# Mutating a minibinder against a Luteimonas DUF2188 protein

The target is a DUF2188 domain-containing protein from Luteimonas, or possibly one domain of it: MSGSILRLLRSGGGWQLLDGETPIFWFPERAKGLEIAQLMAEARALNHGEPVTVQAQTDDGELETLATPGVA

The starting design is a 77-residue minibinder: MAEEEGLEPLTPEERERLRLFGREAQRRFTEALDGLRRRLKGSSDPEERRLIAAEIAAVADANHRIAEFIERRLAAN

Here is the predicted structure of the unmutated complex.
């Protein structure tokens, strides 16, 4: 069973963080969105041991997969 | 607010108030996460780091539940 997915997508002049399909946070800066997404992924990995995939939209509109915390 | 499934559509004014509530909630949760992030970065004790991580997860979960509620209400026709 795969773990959860956090996606950071361009939206509304900023960046929308989605947990699965649920929009949970919006950030004006991409860097801030990445910081929070990585924090959530790290916390989930520490608490559940489940892999968490973090994806972020590039300028081209494609999704890139970022380094994700493992079972560490 | 979680009274009945298939709820009546919101008026434009009610939709705006709900959106504002959601943005304020997300702002408050983001501020809490910022504080917890700084505490995590400033801690070298593995046990303390695990406890901070659990708190981060709890804050994020609370925000997720509120966001789900708001999305459901805004999607109702």
């Amino acid at each position: 069973m795969s773990g959860s997915i956090l996606r950071l997508l361009r939206s509304g002049g900023g960046w929308q963080l989605l947990d699965g399909e649920t929009p949970i946070f919006w950030f004006p800066e991409r860097a801030k969105g990445l910081e929070i997404a990585q924090l959530m992924a790290e916390a989930r990995a520490l608490n559940h041991g489940e892999p968490v995939t973090v994806q972020a939209q590039t300028d081209d509109g494609e999704l890139e997969t970022l380094a994700t915390p493992g079972v560490a | 607010m979680a009274e009945e499934e298939g709820l009546e559509p919101l008026t434009p004014e009610e939709r705006e108030r709900l959106r504002l509530f959601g943005r304020e909630a997300q702002r408050r949760f983001t501020e809490a996460l910022d504080g917890l992030r700084r505490r995590l970065k400033g801690s070298s004790d593995p046990e303390e780091r695990r406890l901070i991580a659990a708190e981060i997860a709890a804050v994020a979960d609370a925000n997720h539940r509120i966001a789900e509620f708001i999305e459901r209400r805004l999607a109702a026709n």

The site combines a target strand, including I24, F25 and W26, with a target helix spanning roughly K32 to N47. The binder covers it with helices 2 and 3. Binder Q26 and N63 hydrogen-bond to the strand's backbone, while binder L33, A53, I56 and A60 lie against the helix.

Every effect on binding here is a computational judgment of a predicted interface, so neither structures nor outcomes are measured. Each candidate mutates the binder and is compared with the parent sequence, the best design so far.

## A54Q

What does glutamine do at position 54 of helix 3? A54Q is predicted to be neutral. Alanine only grazes target N47, and the longer, polar glutamine does no more. The parent sequence stays.

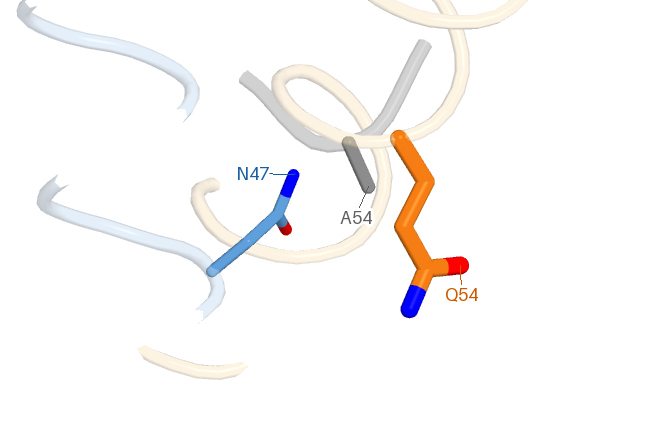
A54Q beside target N47, with the old side chain in gray, the new in orange and the target in blue. Throughout, dashed lines are the polar contacts of just the one model drawn; the text counts only contacts that most of the models share.

## L40M + A53Y

How does L40M on helix 2 fare with A53Y on helix 3? The pair is predicted to be very harmful and is dropped. In the parent sequence, L40 brushes target L39 and E42, and A53 rests against target A43 and L46. The candidate cannot be placed reliably on the target. Tyrosine may be too bulky for alanine's space, though the two effects cannot be separated.

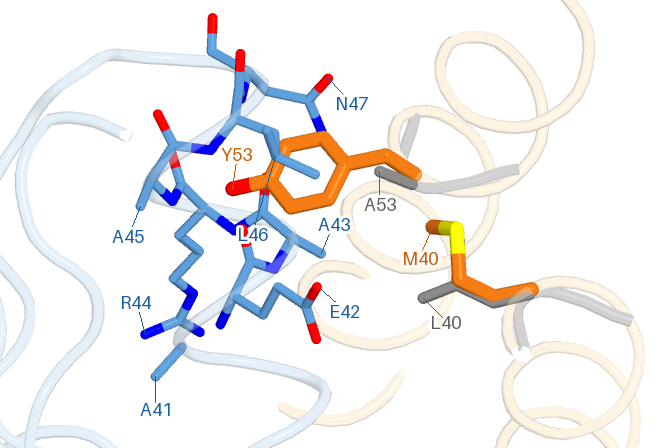
L40M + A53Y overlaid on the parent's pose, with target residues A41 through N47.

## E68Q

Does removing a charge from helix 3 with E68Q matter? The prediction is that it is harmless. Glutamine settles against target T22, which glutamate hardly reaches, but the closer contact brings no clear advantage and is not adopted.

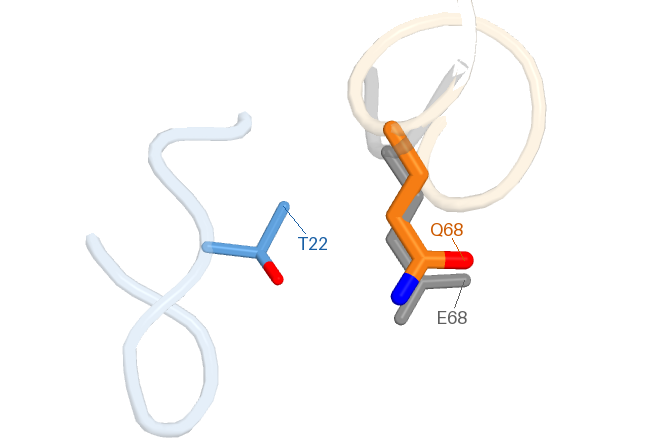
E68Q next to target T22.

## R50A

What if R50A trims an arginine on helix 3? This is predicted to be deleterious, so R50 stays. The arginine only skims target N47, yet without it the binder's placement becomes uncertain. So faint a contact does not explain the result.

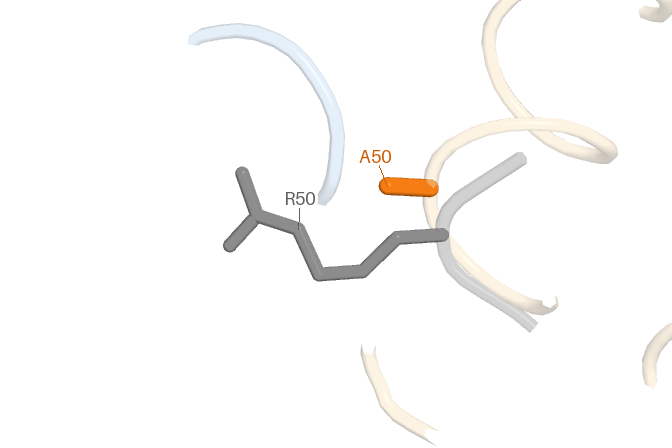
R50A, with no target residue near enough to draw.

## Q26D + N63H

What comes of pairing Q26D on helix 2 with N63H on helix 3? Together they are predicted to be harmful, and neither is kept. Q26 hydrogen-bonds to the backbone of target I24 and W26, N63 bonds to that of target I24, and both lean on target F25. The candidate has no dependable binding geometry. Neutral amides can both donate and accept hydrogen bonds, which probably suits an exposed strand edge, but either mutation could be responsible.

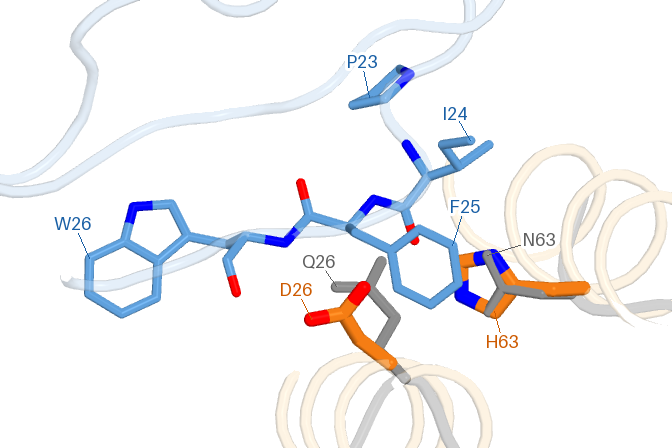
Q26D + N63H superimposed on the parent's pose, with target P23, I24, F25 and W26.

## A57V

How does helix 3 take A57V? It is predicted to be strongly beneficial. Alanine scarcely reaches target A43 and N47, whereas valine nestles against both and against target R44. Binder A53 also gains packing with target N47. The branched, nonpolar side chain seems to fill a gap between the helices, and this candidate becomes the parent sequence.

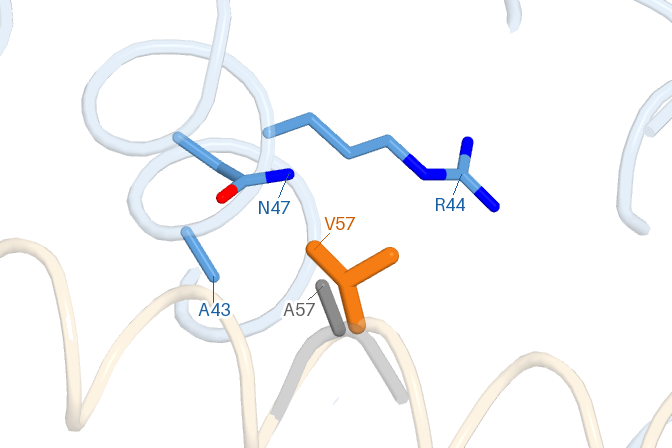
A57V with target A43, R44 and N47.

## A53R

What about A53R, one helical turn away? This mutation is predicted to be severely deleterious and is set aside. A53 sits against target A43, L46 and N47, and with arginine no convincing complex emerges. As with tyrosine, lack of room is a plausible cause.

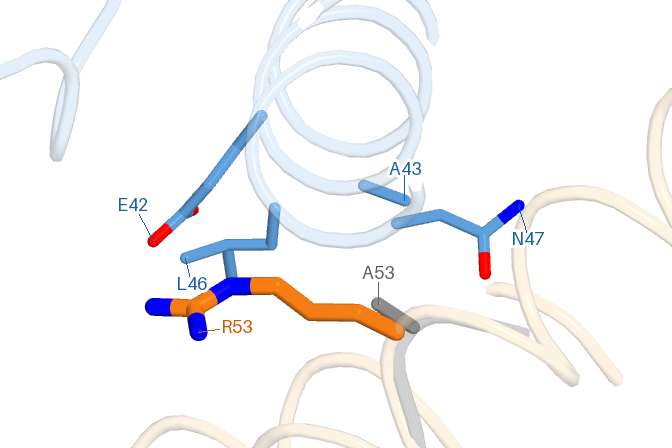
A53R laid onto the parent's pose, with target E42, A43, L46 and N47.

## F29A

What happens when F29A removes a ring from helix 2? The change is predicted to be helpful, and it joins the parent sequence. Both phenylalanine and alanine contact target F25, so the contacts offer no clear reason. Perhaps the smaller residue lets the helix sit more comfortably over the target's ring.

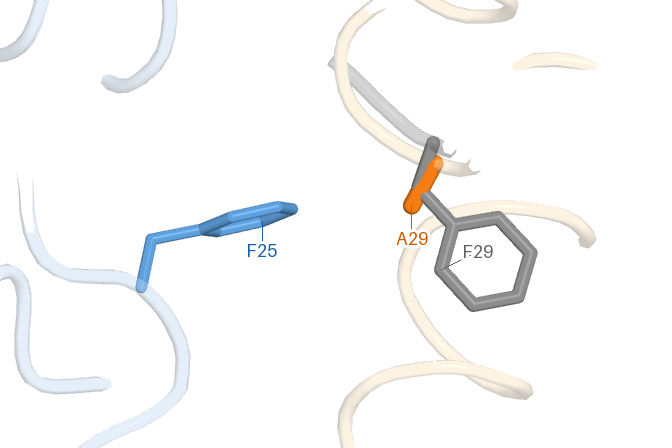
F29A beside target F25.

## H64V

How does H64V on helix 3 compare? It is predicted to be highly harmful, so histidine remains. H64 hydrogen-bonds to target D19 and T22 and lies against both, as well as target I24. Valine retains only the I24 contact, and binder R37 loses its packing with target E35. Valine may be too short to span this patch, and its side chain cannot hydrogen-bond.

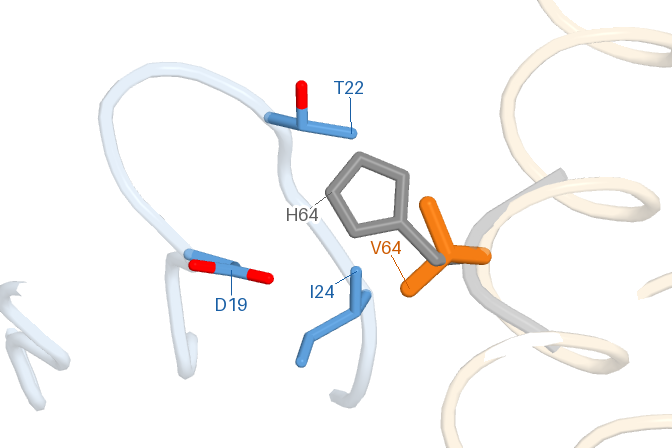
H64V with target D19, T22 and I24.

## A60T + A67M

What if A60T + A67M enlarges two alanines on helix 3? The combination is predicted to be beneficial, and both enter the parent sequence. The partners are unchanged: position 60 meets target M40, and position 67 meets target I24. Larger side chains may cover these hydrophobic residues more fully, though neither mutation can be credited alone.

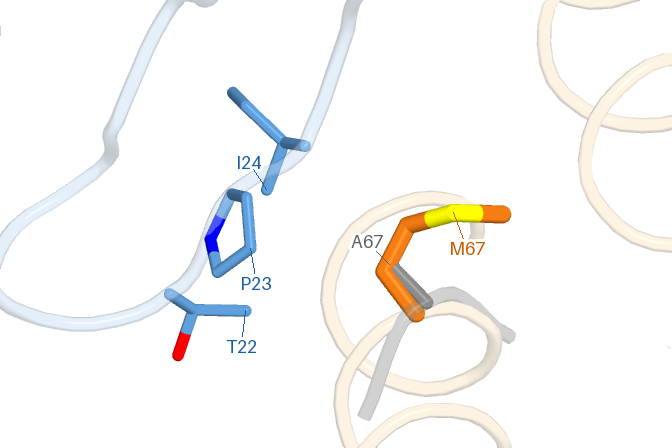
A67M with target T22, P23 and I24.

## A53E

What does a negative charge do at position 53? A53E is predicted to be very deleterious and is discarded. Alanine's fit against target A43, L46 and N47 gives way to an uncertain placement of the binder. With aromatic, positive and negative replacements all appearing in poor candidates, size looks like the shared problem.

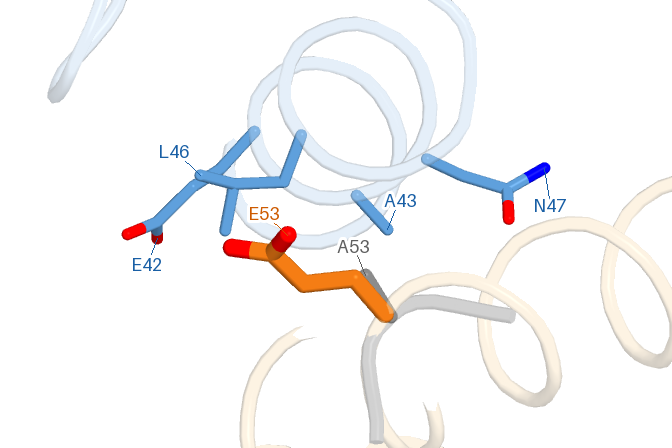
A53E overlaid on the parent's pose, with target E42, A43, L46 and N47.

## R49K

Does swapping positive residues on helix 3 with R49K make a difference? The swap is predicted to be harmless. Arginine's salt bridge to target E42 disappears, and lysine merely brushes target L46, suggesting that the bridge contributes little. The parent sequence keeps R49.

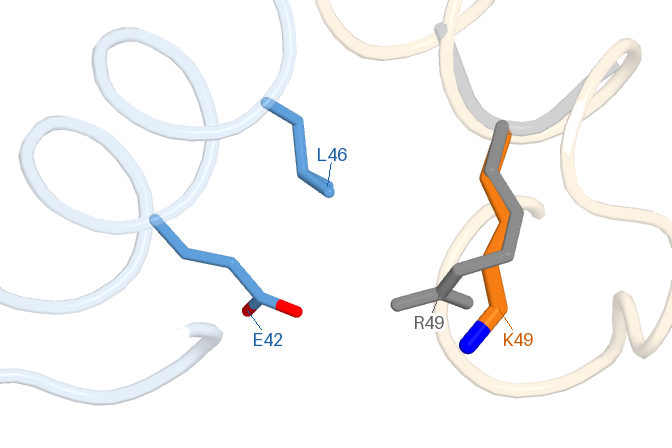
R49K with target E42 and L46.

## A54R

How does arginine fare at position 54? A54R comes out as neutral in the prediction and is not retained. Like alanine, arginine makes only glancing contact with target N47, so its extra length probably points toward solvent.

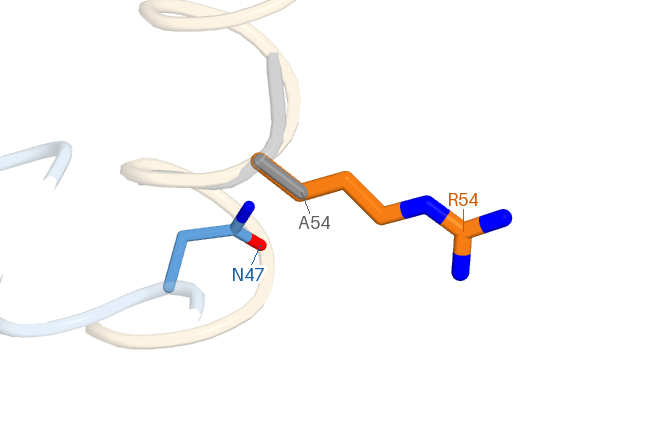
A54R near target N47.

## L33F + V57A

What follows from L33F on helix 2 plus V57A on helix 3? This candidate is predicted to be strongly harmful, and the parent sequence stands. F33 keeps leucine's partners, target F25, I36 and L39. A57, however, gives up valine's packing against target A43, R44, N47 and H48, leaving just a light touch on N47.

Elsewhere, binder A53 trades packing with target N47 for a backbone hydrogen bond, H64 loses its bond to target T22, and R37 gains a salt bridge to target E35. Given the earlier A57V result, losing valine is the likely main cause, although L33F may contribute.

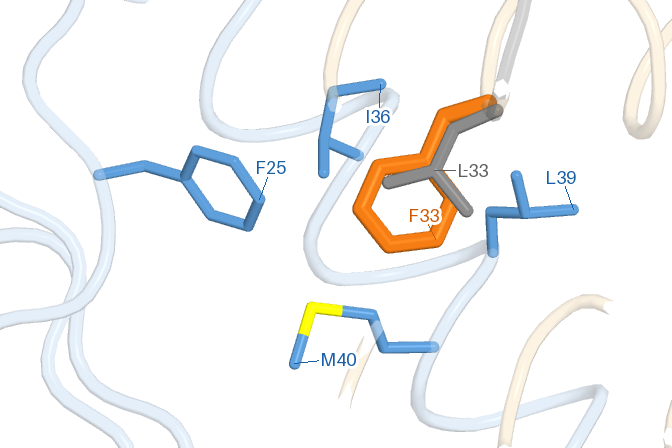
L33F among target F25, I36, L39 and M40.

## T60F + N63W

What do the aromatic rings of T60F + N63W do on helix 3? They are predicted to be highly deleterious together and are left behind. T60 contacts target M40, while F60 also reaches target I24, F25 and I36. W63 preserves asparagine's bond to the target I24 backbone and its contact with target F25, and adds packing against I24.

Binder R37 and D61 gain salt bridges to target E35 and R44, respectively, but Q26 loses packing with target I24, as does V57 with target H48. The rings may shift the binder out of a better fit, though the contacts alone do not account for so large a drop.

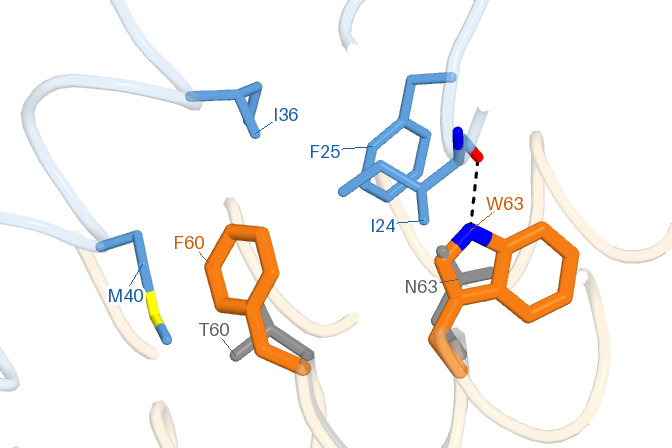
T60F + N63W with target I24, F25, I36 and M40.

## H64F + E68K

How does helix 3 respond to H64F + E68K? The pair is predicted to be neutral, leaving the parent sequence unchanged. Phenylalanine loses histidine's hydrogen bonds but still covers target D19, T22 and I24. Lysine barely meets target T22, which E68 rests against in this parent. Set beside H64V, this suggests that a ring's reach matters more at 64 than hydrogen bonding, unless E68K is masking a cost.

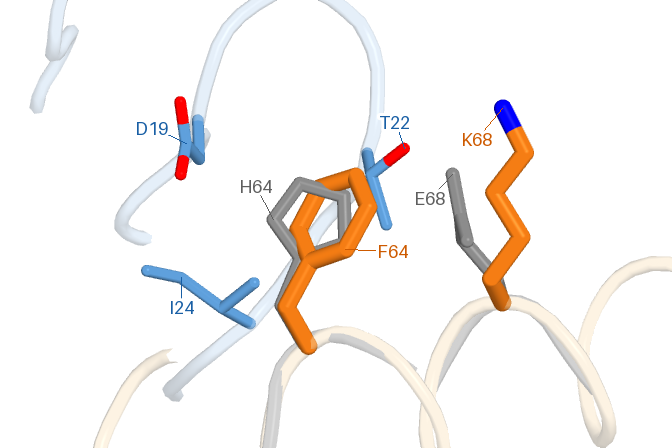
H64F + E68K with target D19, T22 and I24.

## A54G

What if A54G removes the side chain at 54? This is predicted to be harmless, and it is not carried forward. Glycine grazes target N47 just as alanine does, and its tendency to loosen helices has no evident cost here.

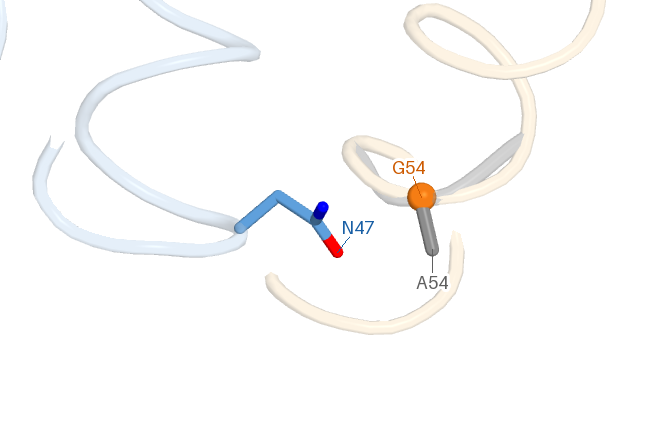
A54G beside target N47.

## What this target wants from a binder

The best design carries F29A + A57V + A60T + A67M, has a confidently modelled interface and is predicted to be far better than the start: MAEEEGLEPLTPEERERLRLFGREAQRRATEALDGLRRRLKGSSDPEERRLIAAEIVAVTDANHRIMEFIERRLAAN

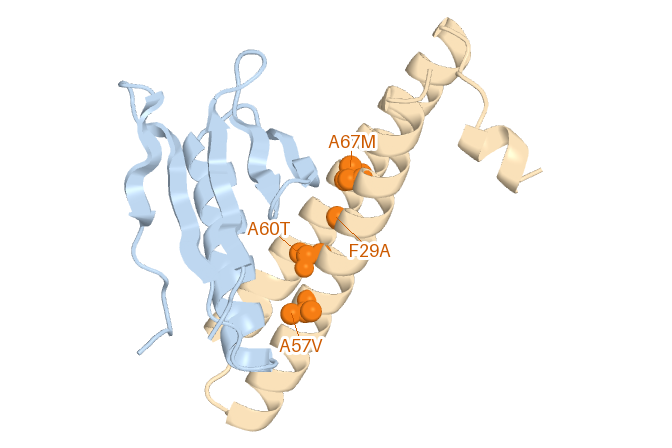
The final complex, with the target in pale blue, the binder in pale orange and side chains that differ from the start as orange spheres.

Along the target helix, the predictions favor side chains sized to the available space. Valine at binder position 57, against target A43, R44, N47 and H48, gives the clearest gain, while position 53 does best as alanine. Binder L33 and I56 add nonpolar packing around target L39. Threonine at 60 and methionine at 67 are favored as a pair, over target M40 and I24.

Along the target strand, the predictions favor alanine at binder position 29 and a ring at 64 that spans target D19, T22 and I24. They also favor keeping the backbone-bonding amides Q26 and N63, though that evidence comes from paired mutations.

Binder position 54 tolerates varied residues, and the charge at 68 and the salt bridge from 49 appear dispensable. The changes predicted to be worth avoiding are larger residues at 53, alanine at 50 or 57, valine at 64, and large aromatics at 60 and 63 together, even though those rings add contacts.